# Nanobody replacements against an ABM domain-containing protein

The target was an ABM domain-containing protein from Pseudomonadota.

Target sequence: MQSEQVYWVFTVTVDQMDKFTPLIPKLVAETEKEPGALQFEFNIADDQKTVDIFERYSDSKAALFHQAESFVPLSEEFFAVAKLTRWVIYGTPSDEFKKANADFHPIYMTRTDGFVR

Starting nanobody, numbered sequentially along the chain: QVQLVESGGGVVQTGDSLMLSCTVSGHSLSTYNAGWFRQTPRKQREFVAAITKDGIILIYGNSVKGRFTVSRDNAKNMVYLRMNSLKPEDTAVYFCAVAGAPWYKLRNPKHYDYWGQGTQVTVSS

Computed backbone of the complex, before any changes:
């Protein structure tokens, strides 16, 4: 259900975009296979170094599945060329999800008002 | 000193199940992520499975996914590997290991801090 969704912006700084760019289609292809992955988009800033990854999952279990199944196999190559600078998480992440990701120090935000059509 | 001892290895037939245990002593297992690796004489160590210290994230190598299950019991300082539907290709020395490194590094043996001496699993056809 939409009320269980977890979604976020994962922001990295990339030193050499030519080494990062080949990872994008690999991650997209693996994530697209996940039934619980609702949005997964790479966005490169005008500076050609800052990358925002917009992600949306049907619930916290789907988010954890993505991390374990699609991200882990590529994660060492990913972090070899990209440095996490900010991770802002929205929606209704479970206590399990928060515990599993605490070492990344994400920023959790709660909607106070607003709507999605 | 942190010591890891694997047990439960042996000779089994294709299609059998087997459970390996890893006893951790000298420190609390609860502070470590844990992993299983396997090695044959002519190959590098292959990642088999890993489990985070809180048990939340379970990671499997492609060749064992769907057949093997990793688990842990922090109160007993034990890590387990249940191996179902065994094949001759699963024949190897199996090692348990523990790491302070984060979960996204656990497929790579270089990030593990302490290793057991291994237990032999032989799967005959």
């Amino acid at each position: 259900m939409q009320s269980e969704q977890v979604y976020w912006v994962f922001t990295v700084t990339v030193d050499q975009m030519d080494k990062f760019t080949p990872l994008i289609p690999k991650l997209v292809a693996e994530t697209e296979k996940e039934p619980g992955a609702l949005q997964f988009e790479f966005n490169i800033a005008d500076d050609q170094k800052t990358v925002d990854i917009f992600e949306r999952y049907s619930d916290s279990k789907a988010a954890l599945f993505h991390q374990a199944e699609s991200f882990v196999p590529l994660s060492e190559e990913f972090f070899a060329v990209a440095k996490l600078t900010r991770w802002v998480i929205y929606g209704t992440p479970s206590d399990e999800f928060k515990k599993a990701n605490a070492d990344f120090h994400p920023i959790y935000m709660t909607r106070t008002d607003g709507f999605v059509r | 000193q942190v010591q890891l001892v694997e047990s439960g290895g042996g000779v089994v037939q294709t299609g059998d199940s087997l459970m390996l245990s890893c006893t951790v002593s000298g420190h609390s297992l609860s502070t470590y992520n844990a992993g299983w690796f396997r090695q044959t004489p002519r190959k590098q160590r292959e990642f088999v499975a890993a489990i985070t210290k809180d048990g939340i994230i379970l990671i499997y190598g492609n060749s064992v996914k769907g057949r093997f299950t990793v688990s842990r019991d922090n109160a007993k300082n034990m890590v387990y590997l249940r191996m179902n539907s065994l094949k001759p290709e699963d024949t190897a020395v199996y090692f348990c290991a523990v790491a302070g490194a984060p979960w996204y590094k656990l497929r790579n043996p270089k990030h593990y801090d302490y290793w057991g001496q291994g237990t032999q699993v032989t799967v005959s056809s």

All structures and changes in binding described here were computational predictions, and none was checked by experiment.

## 1. Positions 54 and 56

Together, p.Asp54Ser and p.Ile56Arg in CDR2 were predicted to weaken binding greatly. In the starting nanobody, Asp54 lay against target Lys99, while Ile56 rested on target Leu64, Glu96, Lys99 and Ala100. The variant had no reliable bound structure, so its contacts could not be read. Removing an acid and adding a base beside a lysine may have been unfavorable, but the two effects could not be separated here. Neither replacement was kept.

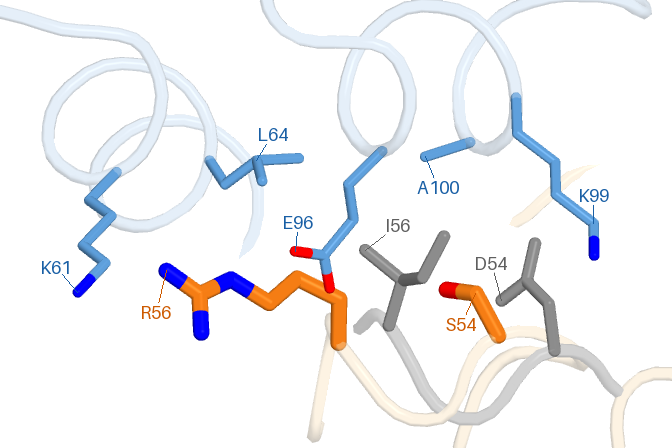
The p.Ile56Arg and p.Asp54Ser replacements, with old side chains in gray, new ones in orange, and target Lys61, Leu64, Glu96, Lys99 and Ala100 in blue. Each close-up shows one of several predicted models, with close polar atoms joined by dashes; the text follows the consensus of the predictions, so the two can differ.

## 2. Position 56

On its own, p.Ile56Leu was predicted to weaken binding sharply. The packing of Ile56 on target Leu64, Glu96, Lys99 and Ala100 gave way to a complex too uncertain to interpret. Leucine is as large and about as hydrophobic as isoleucine but branches one carbon farther from the backbone, which suggested that shape mattered here. Ile56 stayed.

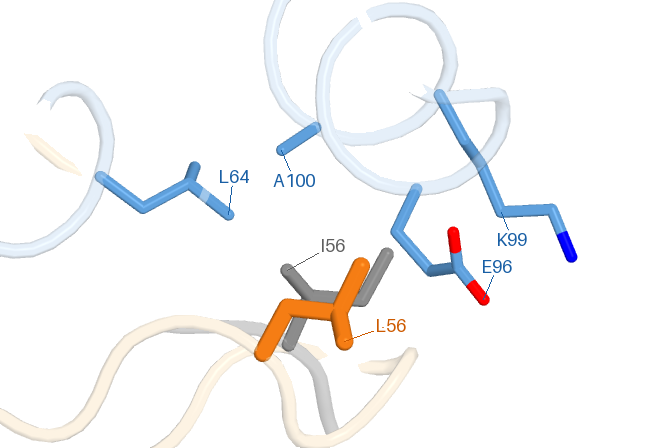
The p.Ile56Leu replacement beside target Leu64, Glu96, Lys99 and Ala100.

## 3. Positions 56 and 108

Combining p.Ile56Pro in CDR2 with p.Asn108Gln in CDR3 gave a large predicted weakening of binding. Ile56 had covered the target patch around Leu64 and Lys99, and Asn108 had touched and hydrogen-bonded to target Glu76. The variant could not be placed on the target with confidence. Proline restricts the backbone and glutamine moves the amide outward by a carbon, so either might have disturbed the fit. The starting nanobody remained the best design so far.

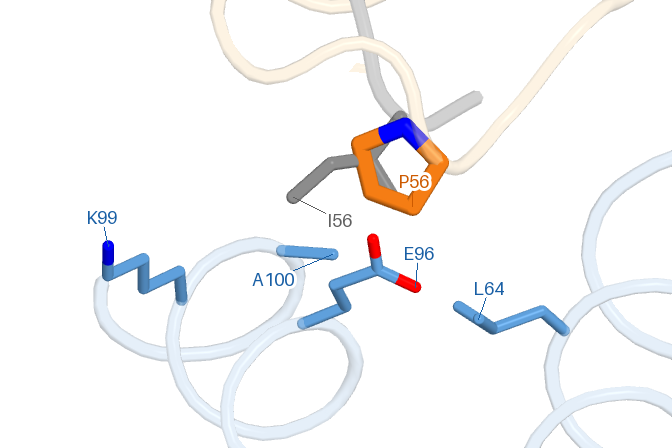
The p.Ile56Pro replacement with target Leu64, Glu96, Lys99 and Ala100.

## 4. Position 54

The p.Asp54Glu replacement was predicted to leave binding essentially unchanged. Glutamate lay against target Lys99 just as aspartate had. Both carry a negative charge that would complement the lysine, and the extra methylene was apparently accommodated without benefit. Asp54 was retained.

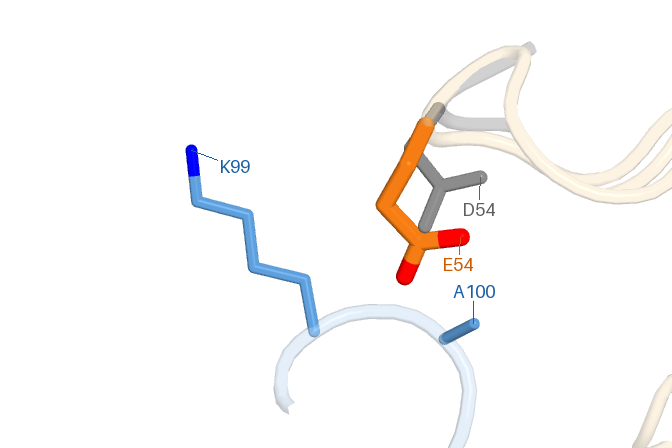
The p.Asp54Glu replacement near target Lys99 and Ala100.

## 5. Position 103

With p.Trp103Asn in CDR3, binding was predicted to weaken drastically. The nanobody's Trp103 had nestled against target Gln67, Phe71, Val72 and Phe104 and made a hydrogen bond to the backbone of target Ala100. No trustworthy complex emerged with asparagine. Its small amide can donate a hydrogen bond, but probably could not stand in for a broad indole ring on this largely hydrophobic surface. The variant was dropped.

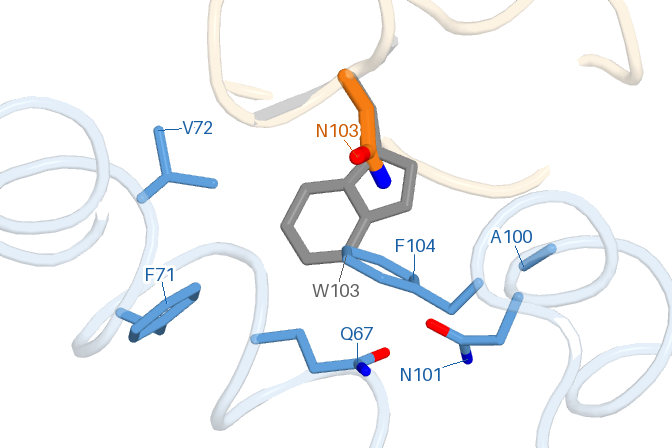
The p.Trp103Asn variant laid onto the earlier design's pose, with target Gln67, Phe71, Val72, Ala100, Asn101 and Phe104.

## 6. Positions 58 and 107

The pairing of p.Leu58Ile in CDR2 with p.Arg107His in CDR3 was predicted to strengthen binding. Residue 58 only grazed target Ala68 before and after, although the neighboring nanobody residue Ile59 now packed against that alanine. Arg107 had lain on target Val72 and Pro73, whereas histidine touched Val72 and Glu76.

The gain could have come from closer CDR2 packing, from removing a full positive charge beside a nonpolar patch, or from both. The two replacements were carried forward as the best design so far.

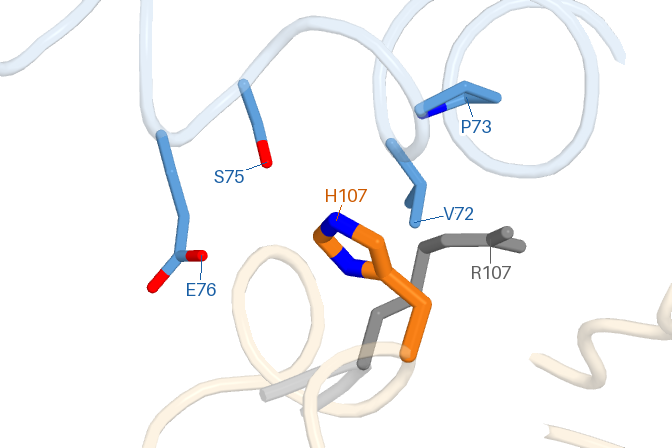
The p.Arg107His replacement with target Val72, Pro73, Ser75 and Glu76.

## 7. Position 104

Binding was predicted to weaken with p.Tyr104Asp in CDR3. The nanobody's Tyr104 had packed on target Ser75, Phe79 and Phe104, with a hydrogen bond from its own backbone to Ser75. Aspartate preserved that bond and the contact with target Phe104 but lost the remaining packing. A new hydrogen bond between nanobody Trp103 and target Asn101 evidently did not compensate. A short, charged side chain was probably a poor partner for the phenylalanines, and Tyr104 stayed.

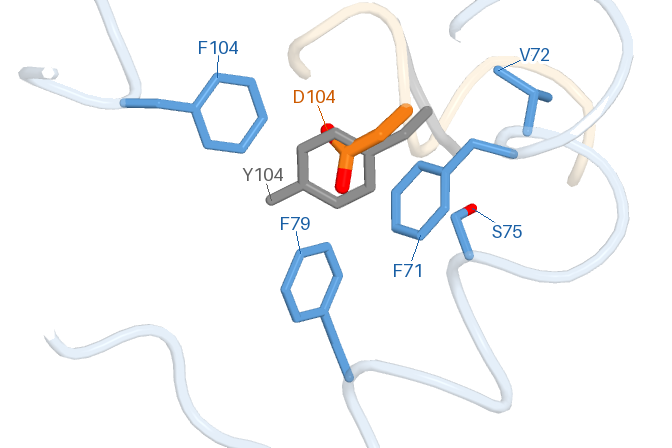
The p.Tyr104Asp replacement facing target Phe71, Val72, Ser75, Phe79 and Phe104.

## 8. Positions 57 and 104

Made together, p.Ile57Asp in CDR2 and p.Tyr104Gly in CDR3 were predicted to weaken binding severely. Ile57 had rested on target Leu64 and Ala100, and Tyr104 on target Ser75, Phe79 and Phe104. The variant yielded no dependable binding arrangement. One replacement brought a charge to a nonpolar site and the other removed an aromatic side chain entirely, so either or both could have been responsible. Both were discarded.

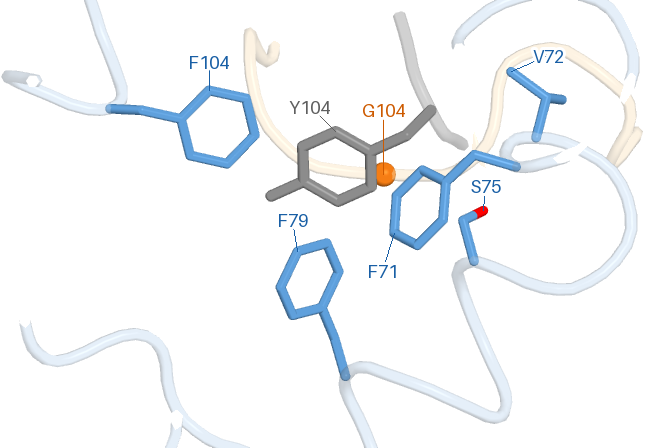
The p.Tyr104Gly variant superimposed on the earlier design's pose, with target Phe71, Val72, Ser75, Phe79 and Phe104.

## 9. Position 108

The p.Asn108His replacement was predicted to weaken binding. Histidine still touched target Glu76 but lacked the hydrogen bond that asparagine had made to it. Although an imidazole can donate such a bond, the bulkier ring probably could not present its donor at a suitable distance and angle. Asn108 was kept.

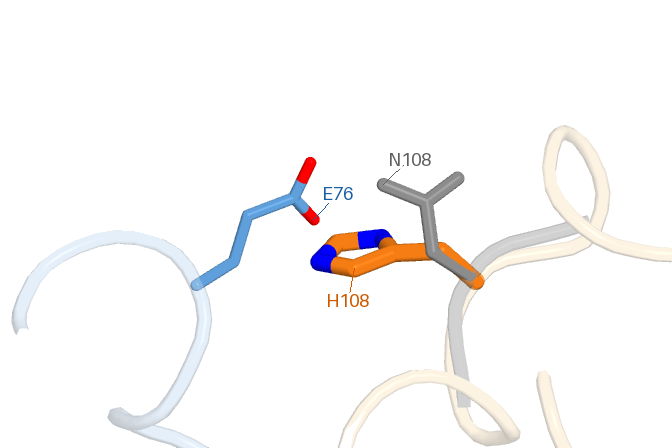
The p.Asn108His replacement next to target Glu76.

## 10. Position 54

Introduced alone, p.Asp54Ser was predicted to weaken binding substantially. Aspartate had lain against target Lys99, while serine made no persistent contact with the target. Since glutamate had been tolerated, the likely cause was a loss of negative charge, reach or both. This replacement might by itself have accounted for the outcome of variant 1, and it was not adopted.

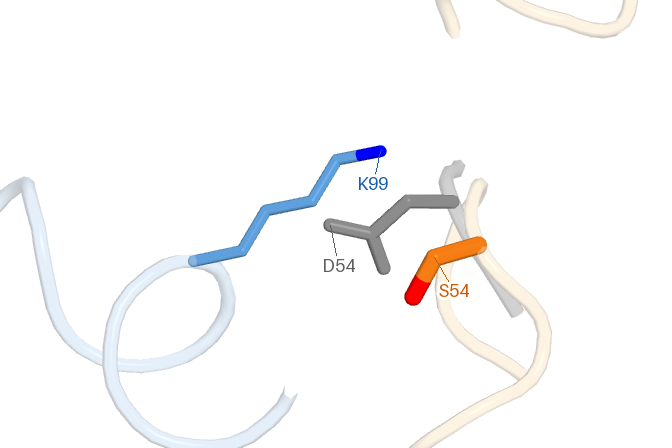
The p.Asp54Ser replacement with target Lys99.

## 11. Position 107

Stronger binding was predicted for p.His107Met. Histidine had touched target Val72 and Glu76, and methionine exchanged the Glu76 contact for one with Pro73. These were the same partners the original arginine had used, now met by a flexible, uncharged side chain. A nonpolar residue plausibly suited the valine and proline better than either polar predecessor. This variant, carrying Ile58 and Met107, became the best design so far.

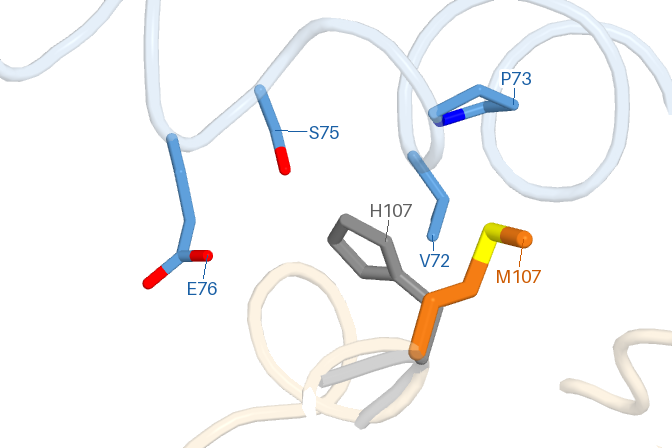
The p.His107Met replacement alongside target Val72, Pro73, Ser75 and Glu76.

## 12. Position 56

In the Ile58 and Met107 background, p.Ile56Leu was again predicted to weaken binding greatly. This time the contacts could be compared. Isoleucine touched target Leu64, Glu96 and Lys99, whereas leucine kept Glu96 and Lys99 but lost Leu64. Branching close to the backbone may have let isoleucine span the patch or steady the CDR2 loop in a way that leucine could not. Ile56 remained.

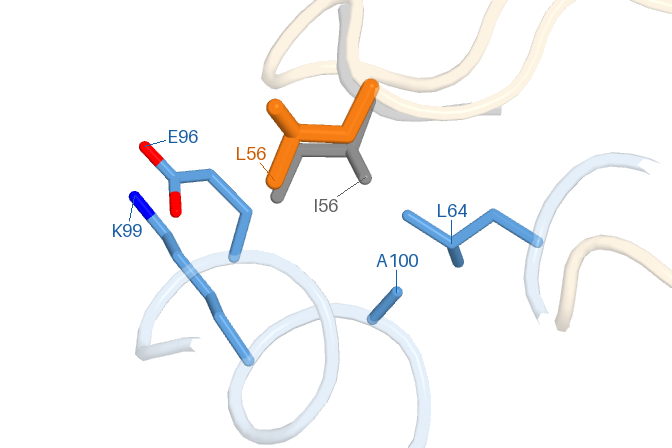
The p.Ile56Leu replacement among target Leu64, Glu96, Lys99 and Ala100.

## 13. Positions 54 and 59

A large weakening of binding was predicted when p.Asp54Asn was combined with p.Ile59Val in CDR2. Where aspartate had packed against target Lys99, asparagine only brushed Lys99 and Ala100. Valine kept the contacts of Ile59 with target Ala68 and Val72.

Asparagine is nearly the same shape as aspartate but neutral, so the result agreed with a need for negative charge at position 54. The smaller valine could also have contributed, since neither replacement was tested alone. The pair was set aside.

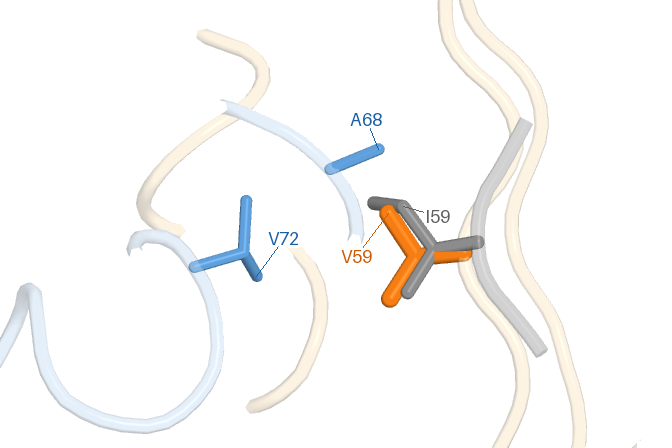
The p.Ile59Val replacement against target Ala68 and Val72.

## 14. Position 58

No appreciable change in binding was predicted for p.Ile58Val. Both side chains made only glancing contact with target Ala68, so losing a methyl group presumably removed little from the interface. The best design so far kept Ile58.

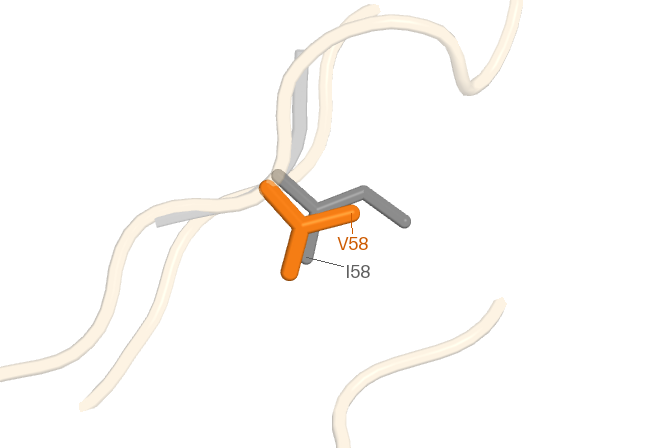
The p.Ile58Val replacement, with no target residue close enough to be drawn.

## 15. Position 57

The p.Ile57Met replacement was predicted to strengthen binding. Isoleucine had packed on target Leu64 and Ala100. Methionine retained Leu64, left Ala100 and reached Gln67 and Ala68. Its longer, unbranched side chain seemed to settle better along this target helix while preserving the nonpolar character of the site. Met57 joined Ile58 and Met107 in the best design so far.

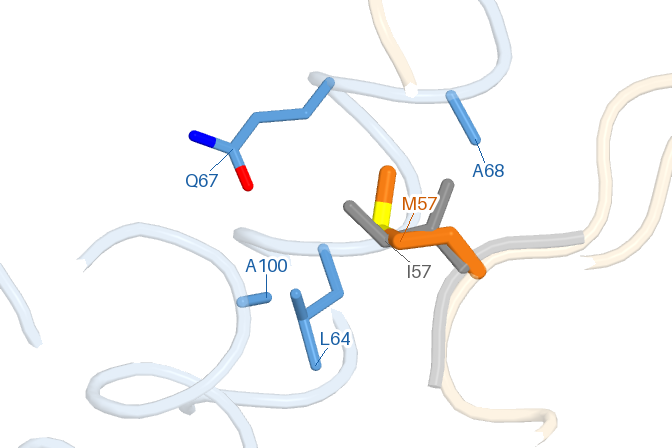
The p.Ile57Met replacement with target Leu64, Gln67, Ala68 and Ala100.

## 16. Positions 104 and 108

Jointly, p.Tyr104Ile and p.Asn108Arg were predicted to weaken binding. Tyrosine had packed on target Phe79 and Phe104 and made a backbone hydrogen bond to Ser75. Isoleucine gave these up and touched target Phe71 and Ser75 instead. Arg108 formed a salt bridge to target Glu76 in place of the asparagine's hydrogen bond and packing, and nanobody Lys110 also paired with that glutamate.

Meanwhile, nanobody Trp103 lost contact with target Phe71, and nanobody His111 lost its hydrogen bond to Glu76. The new salt bridges apparently did not offset the wider rearrangement of CDR3, which could not be assigned to either replacement. Neither was carried forward.

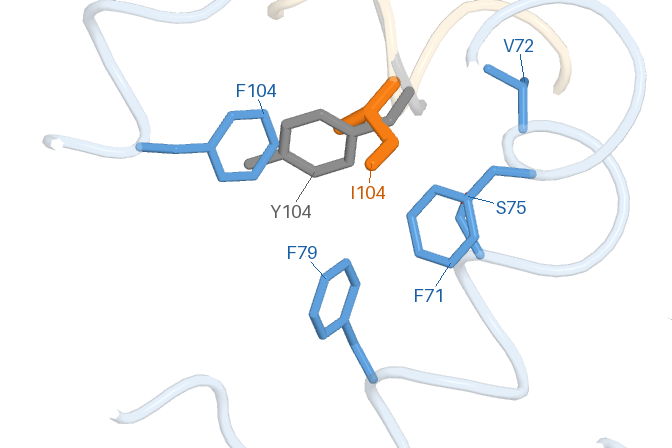
The p.Tyr104Ile replacement near target Phe71, Val72, Ser75, Phe79 and Phe104.

## 17. Position 103

The p.Trp103Val replacement was predicted to weaken binding markedly. Valine scarcely reached target Val72, and the tryptophan's packing on target Gln67, Phe71 and Phe104 disappeared, along with its hydrogen bond to the Ala100 backbone. Elsewhere in the nanobody, Met57 lost target Leu64 and Asn108 came away from target Glu76, although Ile56 regained target Ala100.

With both a small polar and a small nonpolar residue faring badly, the large indole appeared to anchor the complex and help seat both loops. Trp103 was retained.

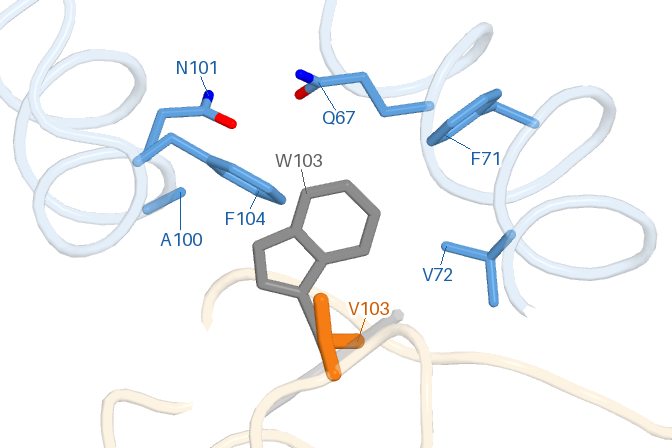
The p.Trp103Val replacement with target Gln67, Phe71, Val72, Ala100, Asn101 and Phe104.

## The final design

The best design overall was variant 15, which differed from the start by p.Ile57Met, p.Leu58Ile and p.Arg107Met. It was predicted to bind far more strongly than the starting nanobody, through a confidently modelled interface on the target's helices.

Final sequence: QVQLVESGGGVVQTGDSLMLSCTVSGHSLSTYNAGWFRQTPRKQREFVAAITKDGIMIIYGNSVKGRFTVSRDNAKNMVYLRMNSLKPEDTAVYFCAVAGAPWYKLMNPKHYDYWGQGTQVTVSS

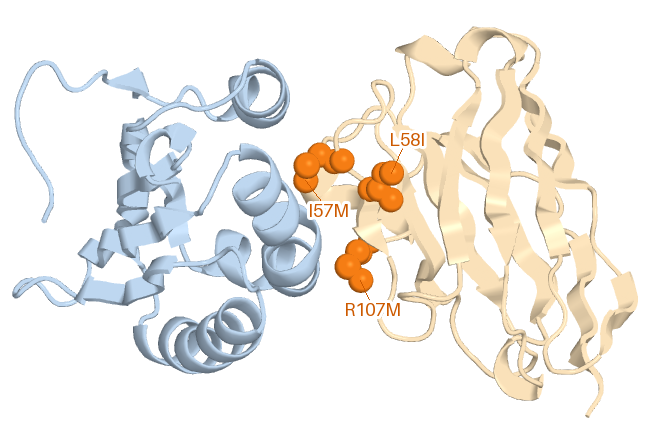
The whole final complex, with the target in pale blue, the nanobody in pale orange and the side chains that differ from the start as orange spheres.

## What the predictions favored for this target

In CDR3, the predictions favored large aromatic side chains at nanobody positions 103 and 104. Trp103 covered target Gln67, Phe71, Val72 and Phe104 and hydrogen-bonded to the Ala100 backbone. Tyr104 packed on target Phe79 and Phe104, with its backbone bonded to Ser75. Position 107 did best with flexible, nonpolar methionine against target Val72 and Pro73. Target Glu76 was well served by hydrogen bonds from nanobody Asn108 and His111, though the latter was never varied.

In CDR2, the preferred residues were isoleucine at 56, against target Leu64, Glu96 and Lys99, and methionine at 57, along target Leu64, Gln67 and Ala68. Nanobody Ile59 covered target Ala68 and Val72, while position 58 accepted isoleucine or valine. An acidic residue was favored at 54, near target Lys99, even though Asp54 was not among the final model's firm contacts. Framework Lys65, also never varied, supplied a salt bridge to target Glu69.

The predictions argued against shrinking either aromatic residue, removing the acid at 54, placing histidine at 108, or exchanging Ile56 even for leucine. The clearest single gains came from methionines at 57 and 107, which added or reshaped nonpolar packing while leaving the aromatic anchors and the hydrogen bonds to target Glu76 intact.